The target is 3-demethylubiquinone-9 3-methyltransferase from Lactococcus.

Target sequence: MSILLDLNSEDKEAMAEAQEFWNHLSDSGKVTINMPFEEQFWGGAMGDFTDKYGVRWMLHAQPYSKLGEM

Starting antibody Fv, numbered sequentially along each chain: VH: EVQLVQSGAEVKKPGSSVKVSCKASGYTFTKSAIHWVRQAPGQGLEWIGYIDSFKGATKYAQKFQGRVTLTSDKSTSTAYMELSSLRSEDTAVYYCARSLGFPGGLDVWGQGTTVTVSS VL: DIQMTQSPSSLSASVGDRVTITCRASEHVFNFLSWYQQKPGKVPKLLIYNAKNLHEGVPSRFSGSGSGTDFTLTISSLQPEDVATYYCQHSLFFTLTFGQGTRLEIK

This is the structural model for those sequences.
């Protein structure tokens, strides 16, 4: 089972809150960090962790103003 | 024009290694990832791994862990795939392909490099 | 690992037919799904990304639908130049897996 939290990387307040949320989870020792939530080449960020129930979570951020530009 | 141009065909003996190059042009190389995908004769597409062209971070398909190494050179906008301990089953066309993000697709493909492994 | 299963493995259809190819993921991949076309002797070409978005330059007779685990590629009116093998591919969690392919031929 997987959960996606998708964010607009252009919303700097939401990104700061997401980073704070991530740092809290990482410091708690209650989850397994599979990939750290950090800046990526597409102008956003991505990270994933597994919670104590085995549910895998992905935090994904991308610039929403660029959706559909391919 | 965005292009990925790969090095030429290779004929290799079992147990040797091959290194295929993929030169990017027409876009900002460090704002992308390069994926490597192979296709054995008459078979489907098989993902090998990717490299983040800026940070150099890699991820490999489990099947290739320990035999493949992906590298890149930002100064020449070139990605490389080295596959070691070659076997006849590694005979395939090897492609590089660009990704601009996840979930985005592989939108630009190289022309392919035929690697033939025979004694 | 997330596995991608395509159906059918091959099919034949007539020019003008509506063609549907399906792709099933073994786990939920949201909309992290792409479709590719590979004509004989050619390199693969991106058709659809993000499950439903038509890549630039792709004819409008191609469309994608679905989310989660079940996805569909549709060709509304088959043309002779659509003879190819079609692949789906997920891109969840920094990994990619292709479906095994669907070979499409003209009757």
């Amino acid at each position: 089972m997987s959960i996606l939290l998708d964010l607009n990387s252009e919303d700097k307040e939401a990104m700061a809150e997401a980073q704070e949320f991530w740092n809290h989870l990482s410091d708690s020792g209650k989850v397994t960090i599979n990939m750290p939530f950090e800046e990526q080449f597409w102008g956003g960020a991505m990270g994933d962790f597994t919670d104590k129930y085995g549910v895998r979570w992905m935090l994904h951020a991308q610039p929403y103003s660029k959706l559909g530009e391919m | 024009e965005v292009q990925l141009v790969q090095s030429g065909a290779e004929v290799k003996k079992p147990g040797s290694s091959v290194k295929v190059s993929c030169k990017a042009s027409g876009y900002t190389f460090t704002k992308s990832a390069i994926h490597w995908v192979r296709q054995a004769p008459g078979q489907g597409l098989e993902w090998i791994g990717y490299i983040d062209s800026f940070k150099g971070a890699t991820k490999y398909a489990q099947k290739f862990q320990g035999r493949v190494t992906l590298t890149s050179d930002k100064s020449t906008s070139t990605a490389y795939m080295e596959l070691s301990s070659l076997r006849s089953e590694d005979t395939a066309v090897y492609y590089c392909a660009r990704s601009l993000g996840f979930p985005g697709g592989l939108d630009v493909w190289g022309q392919g490099t035929t690697v033939t492994v025979s004694s | 690992d997330i596995q991608m299963t395509q159906s059918p493995s091959s099919l034949s259809a007539s020019v003008g037919d509506r063609v549907t190819i399906t792709c099933r993921a073994s786990e939920h991949v949201f909309n992290f799904l792409s479709w590719y076309q590979q004509k004989p002797g050619k390199v693969p070409k991106l058709l659809i990304y993000n499950a439903k978005n038509l890549h630039e330059g792709v004819p409008s007779r191609f469309s994608g639908s679905g989310s989660g685990t079940d996805f569909t590629l549709t060709i509304s009116s088959l043309q002779p130049e659509d003879v190819a093998t079609y692949y789906c591919q997920h891109s969840l969690f920094f990994t990619l897996t292709f479906g095994q392919g669907t070979r499409l031929e003209i009757k």

Nothing was measured in a lab: the structures were predicted, and each effect was judged from the computed interface.

## Round 1: CDR-L1 and CDR-L2

VL F30W + E56G left the modelled interaction about the same and was not kept. VL F30 had rested on target S2, I3 and L4, and the larger tryptophan held only I3 and L4. Glycine lost the backbone hydrogen bond between VL E56 and target M70, while VL Y49 lost its bond to target G68. The contacts don't explain why these losses cost so little.

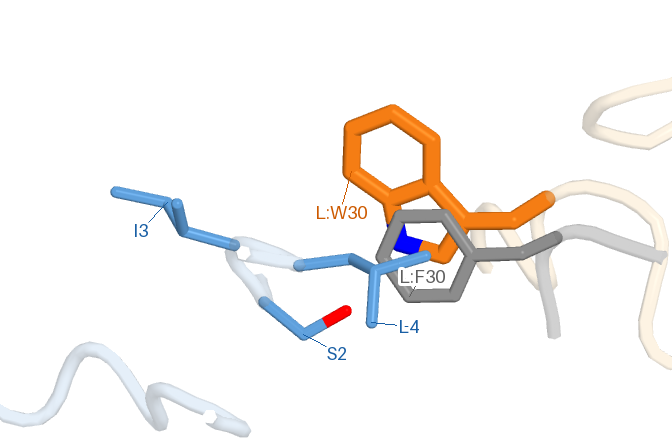
VL F30W beside target S2, I3 and L4, with the old side chain gray, the new one orange and target residues blue. Here and below, any dashes link polar atoms that lie close in one sampled model; only those that persist from model to model count as bonds in the text.

## Round 2: CDR-H1 and CDR-H3

With VH K31L + A33W + D107I, the modelled interaction got weaker, and the set was dropped. VH L31 settled against target F41, and VH W33 reached M35 as well as the F41 that alanine had touched. However, VH I107 lost the aspartate's contact with target M70, and the backbone hydrogen bonds from VH F102 to target H60 and VL E56 to target M70 disappeared. Those losses may have outweighed the added hydrophobic contact.

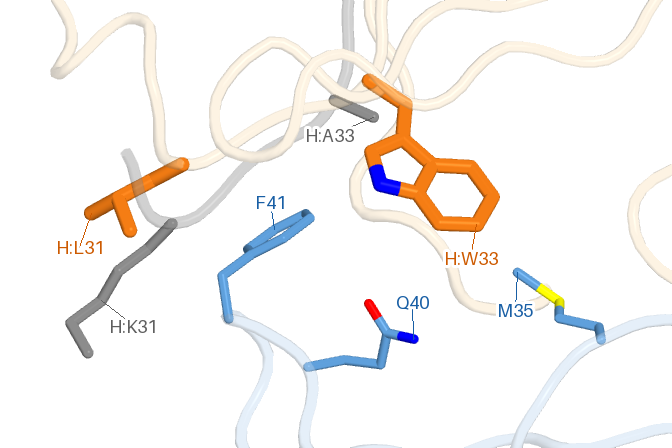
VH A33W + K31L near target M35, Q40 and F41.

## Round 3: Aromatics in CDR-L2

VL H55Y + E56W strengthened the modelled interaction, and this became the best design so far. VL Y55 lay against target M70, as histidine had, while VL W56 only grazed it and lacked the earlier backbone bond. VH K59 also ended up near the like-charged target R56. The contacts show no obvious gain, though a larger aromatic ring may suit methionine's polarizable side chain.

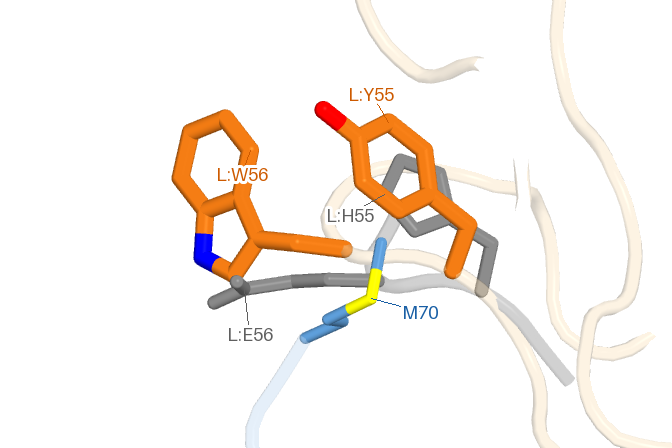
VL H55Y + E56W beside target M70.

## Round 4: Proline and asparagine in VH

VH S32P + D107N made the modelled interaction far weaker and was discarded. VH S32 had brushed target F41, and VH D107 had contacted target M70. The mutant could not be placed reliably on the target, so there were no new contacts to compare. Proline may have distorted CDR-H1, but neither mutation was tested alone.

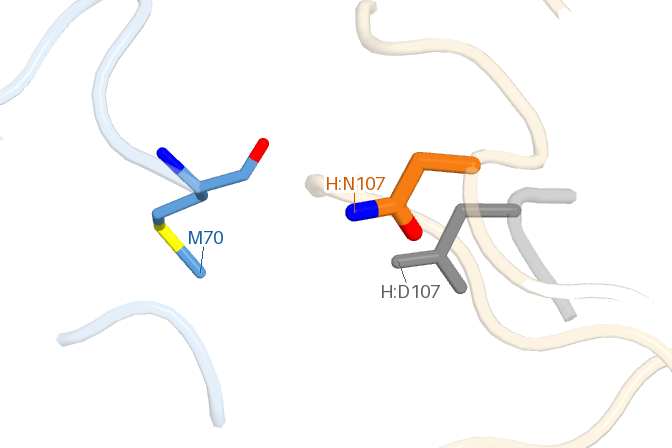
VH D107N with target M70.

## Round 5: CDR-H2 and CDR-L3

After VH F54W + K55Y + VL L92I, the modelled interaction was weaker, so none was kept. VH K55 had formed a salt bridge with target E38 and a hydrogen bond to the backbone of E39, which tyrosine traded for packing against E39 and Q40. VH W54 lost the phenylalanine's contact with target F41, while VL I92 still met target M58. Removing a positive charge from this acidic patch is a plausible cause.

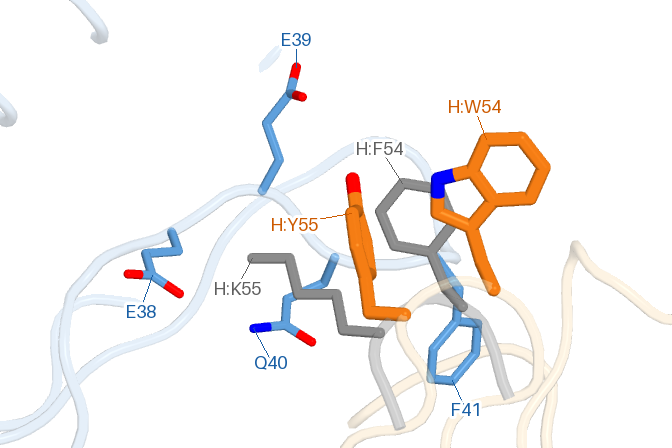
VH K55Y + F54W near target E38, E39, Q40 and F41.

## Round 6: Aliphatics in CDR-H1 and CDR-L1

VH T30L + VL F32V weakened the modelled interaction and was set aside. VH position 30 only skimmed target F41 with either residue. VL F32 had covered target L4 and M58, whereas valine made no lasting contact, probably because it was too short to reach that hydrophobic patch. VH F102 gained packing against target M58 and H60 but lost its backbone bond to H60.

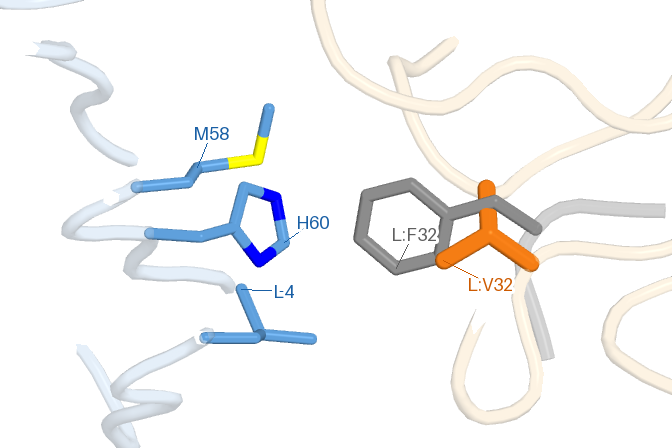
VL F32V with target L4, M58 and H60.

## Round 7: Methionine and serine in VL

VL F32M + N53S made no appreciable difference to the modelled interaction and was not adopted. Unlike valine, methionine preserved the contacts with target L4 and M58, suggesting that hydrophobic reach mattered more here than a ring. VL S53 gave up only the asparagine's glancing contact with target G68.

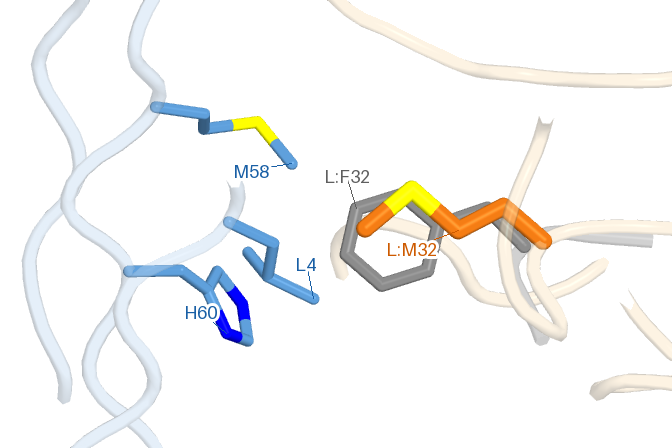
VL F32M with target L4, M58 and H60.

## Round 8: CDR-H3 and CDR-L2

With VH S99D + VL A51I, the modelled interaction got stronger, and both mutations joined the best design so far. VH D99 only brushed target F41, like the serine, and VL position 51 had no stable target contact before or after. Elsewhere, VH F102 gained target P63 but lost its bond to H60, VL F93 gained target W57, and VL L92 and F94 eased off target M58 and M35, respectively. The benefit may have been indirect, through loop shape.

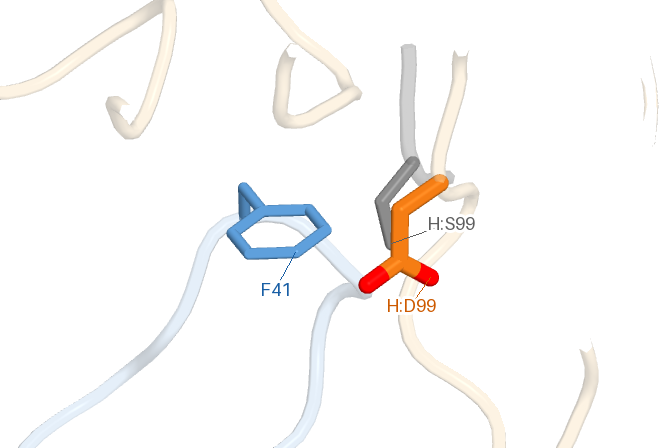
VH S99D beside target F41.

## Round 9: Polar groups in CDR-H3 and CDR-L3

VH L100E + VL F93Y gave a weaker modelled interaction and was dropped. VH E100 stayed at the fringe of target F41 and W42, like the leucine. VL F93 had spanned target S2, D48, R56, W57 and M58, and tyrosine let go of S2 and W57. VL F32 also lost target L4. Either a charge beside aromatic rings or a hydroxyl in a close-fitting site could have been costly.

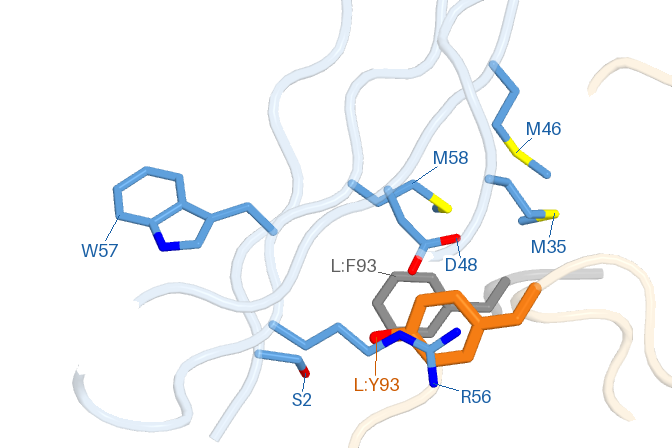
VL F93Y among target S2, M35, M46, D48, R56, W57 and M58.

## Round 10: CDR-H1 and the VL framework

On introducing VH T30S + VL Y49Q, the modelled interaction weakened, and the pair was not kept. VH position 30 remained marginal to target F41. VL Y49 had packed against target G68 and M70 and hydrogen-bonded to their backbones, but glutamine merely grazed M70, and VH D107 lost that residue too. The tyrosine's ring and hydroxyl probably helped hold the target's C-terminal loop.

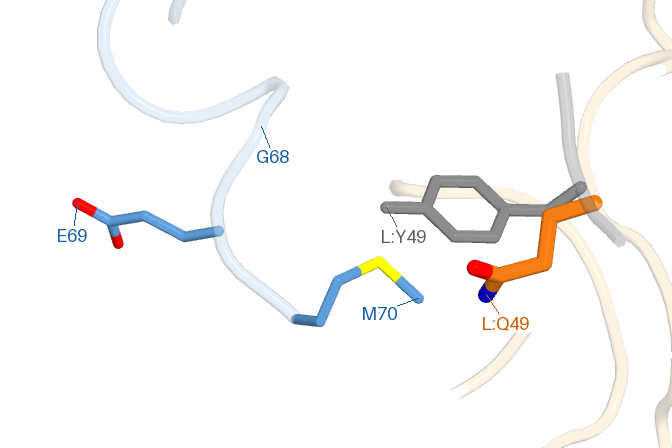
VL Y49Q near target G68, E69 and M70.

## Round 11: VH 99 and VL 53

VH D99M + VL N53S left the modelled interaction essentially unchanged, so the best design so far stood. Methionine touched target F41 as lightly as aspartate had, and VL S53 again lost a faint contact with target G68. VH F102 exchanged target P63 for M58 and the backbone bond to H60. A negative charge at VH 99 therefore seemed dispensable.

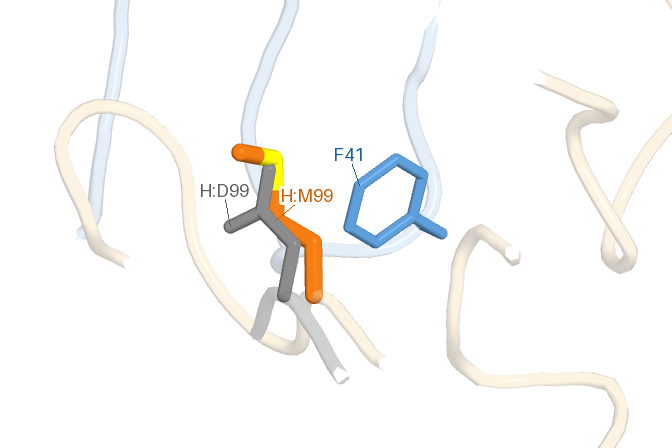
VH D99M beside target F41.

## Round 12: CDR-L2 and CDR-L3

VL Y55H + W56L + F93M sharply weakened the modelled interaction and was discarded. VL H55 still met target M70, but VL L56 lacked the backbone bond to it that VL W56 had by then formed. VL M93 kept target D48 and M58 while trading S2, R56 and W57 for M35 and M46. A flexible chain may have replaced the flat ring poorly, though the CDR-L2 mutations could share the blame.

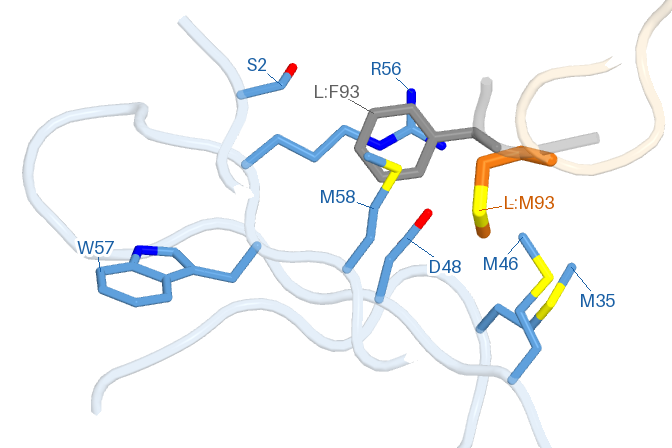
VL F93M among target S2, M35, M46, D48, R56, W57 and M58.

## Round 13: CDR-H3 with VL 55

With VH D99S + G101D + VL Y55H, the modelled interaction became far weaker, and the set was rejected. VH position 99 stayed in faint contact with target F41. VH D101 pressed against target W42, where glycine had only skimmed F41, W42 and H60. VL H55 largely lost the tyrosine's contact with target M70, and VL Y49 lost both its packing and its hydrogen bond at target G68, suggesting a looser hold on that loop.

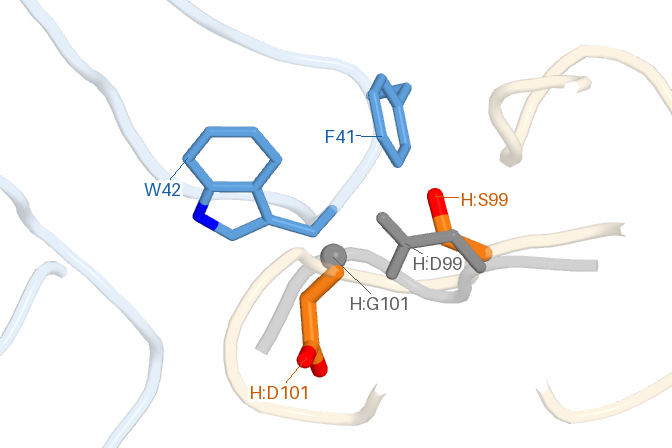
VH G101D + D99S near target F41 and W42.

## Round 14: The CDR-H3 pair alone

VH D99S + G101D also weakened the modelled interaction, though less severely, and was not kept. VH D101 again lay against target W42, and VH F102 again exchanged target P63 for F41. This time VL Y49 held on to target G68. Since only VL Y55H separated this design from the previous one, tyrosine appeared preferable at VL 55, at least in this background.

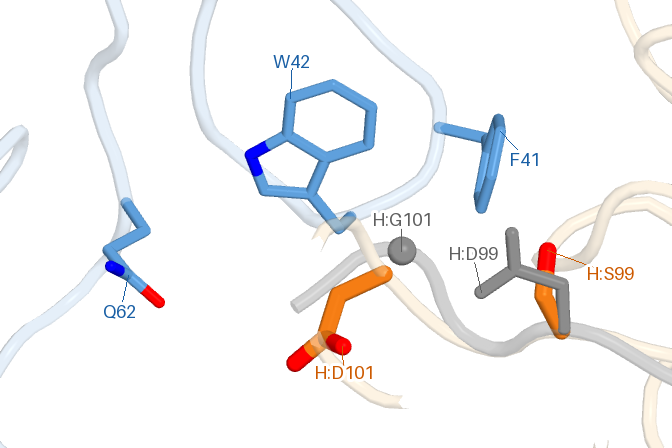
VH G101D + D99S near target F41, W42 and Q62.

## Round 15: The middle of CDR-H3

VH L100I + G101D + F102Y produced a stronger modelled interaction and became the best design so far. Where VH F102 had rested on target P63, tyrosine lay across W42, M46, M58 and H60 and restored the backbone bond to H60. VH I100 remained peripheral, and VH D101 now only brushed target F41, W42, Q62 and M70. VH F54 also settled onto target E39, Q40 and F41.

Seating a ring among methionines and aromatics is an appealing explanation, but the tyrosine was never tested alone. VH G101D had appeared in losing designs, so its effect may depend on its neighbours.

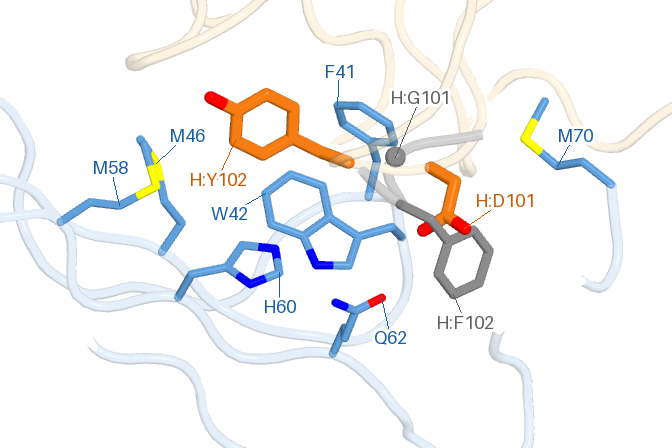
VH F102Y + G101D among target F41, W42, M46, M58, H60, Q62 and M70.

## Round 16: VH 100 and CDR-L3

After VH I100L + VL L92M + F93W, the modelled interaction was weaker, and the mutations were dropped. VH L100 was as peripheral as isoleucine, VL M92 made fuller contact with target M58 than leucine had, and VL W93 kept the phenylalanine's partners. Nearby, VL F94 switched from target F41 to M35. Extra bulk may have shifted CDR-L3, although the VH mutation could also have mattered.

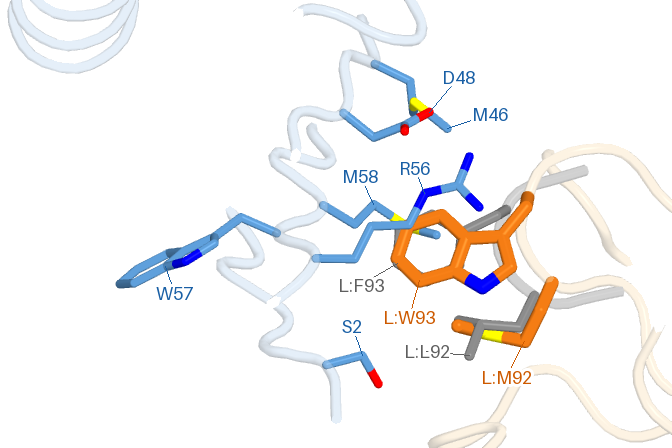
VL F93W + L92M among target S2, M46, D48, R56, W57 and M58.

## Round 17: Tryptophans in CDR-L3

VL F93W + L96W left the modelled interaction much weaker and was discarded. VL W93 again kept the same target partners, and VL F94 again left target F41 for M35. Neither residue at VL 96 made a lasting target contact. The contacts don't account for so large a drop, but tryptophan there might have crowded the junction between VH and VL.

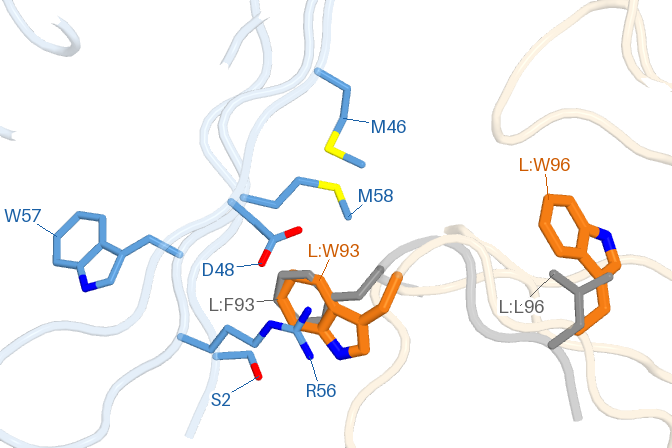
VL F93W + L96W with target S2, M46, D48, R56, W57 and M58.

## Round 18: VH 31 and VH 100

With VH K31S + I100L, the modelled interaction weakened greatly, and the pair was not kept. Before and after, both positions only grazed target F41, with VH 100 also skimming W42. Yet VH F54 came away from target E39, Q40 and F41, while VH D101 gained target M70 and VH Y102 gained target L67 and M70. The mutated positions may thus have helped to arrange the loops.

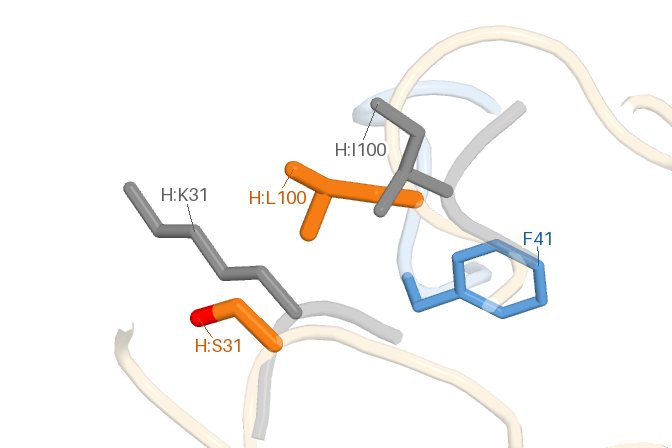
VH I100L + K31S near target F41.

## The final design

The best design overall came from round 15, and its modelled interaction was far stronger than that of the starting Fv, with a confidently predicted interface. It carried VL H55Y + E56W from round 3, VH S99D + VL A51I from round 8, and VH L100I + G101D + F102Y.

Final sequence: VH: EVQLVQSGAEVKKPGSSVKVSCKASGYTFTKSAIHWVRQAPGQGLEWIGYIDSFKGATKYAQKFQGRVTLTSDKSTSTAYMELSSLRSEDTAVYYCARDIDYPGGLDVWGQGTTVTVSS VL: DIQMTQSPSSLSASVGDRVTITCRASEHVFNFLSWYQQKPGKVPKLLIYNIKNLYWGVPSRFSGSGSGTDFTLTISSLQPEDVATYYCQHSLFFTLTFGQGTRLEIK

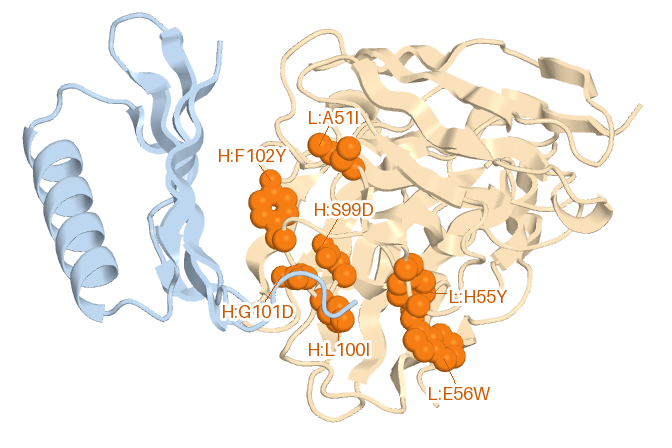
The final complex, with the target pale blue, the binder pale orange and side chains that differ from the start as orange spheres.

## What this target wants

The predictions favor aromatic side chains over the target's strands and the adjoining loop. VH Y102 covered target W42, M46, M58 and H60, VL F93 spanned target S2, D48, R56, W57 and M58, and VH F54 and VL F94 both met target F41. Beside target L4 and M58, VL 32 appeared to need hydrophobic reach, which phenylalanine or methionine supplied, while VL 30 tolerated phenylalanine or tryptophan.

At the edges, they favor lysine at VH 55 to pair with target E38, and tyrosines at VL 49 and VL 55 against target M70, the former also bonding to the target's backbone. VH D107 contacted the same methionine, and both designs that replaced it were predicted to bind more weakly.

The predictions argue against shortening VL 32, replacing VL F93 with tyrosine, methionine or tryptophan, and putting tryptophan at VH 33, VH 54 or VL 96. They also favor leaving VH K31 and I100 in place despite their faint contacts. Because mutations were made in groups, most of these preferences are inferences from combinations, with tyrosine over histidine at VL 55 the most directly supported.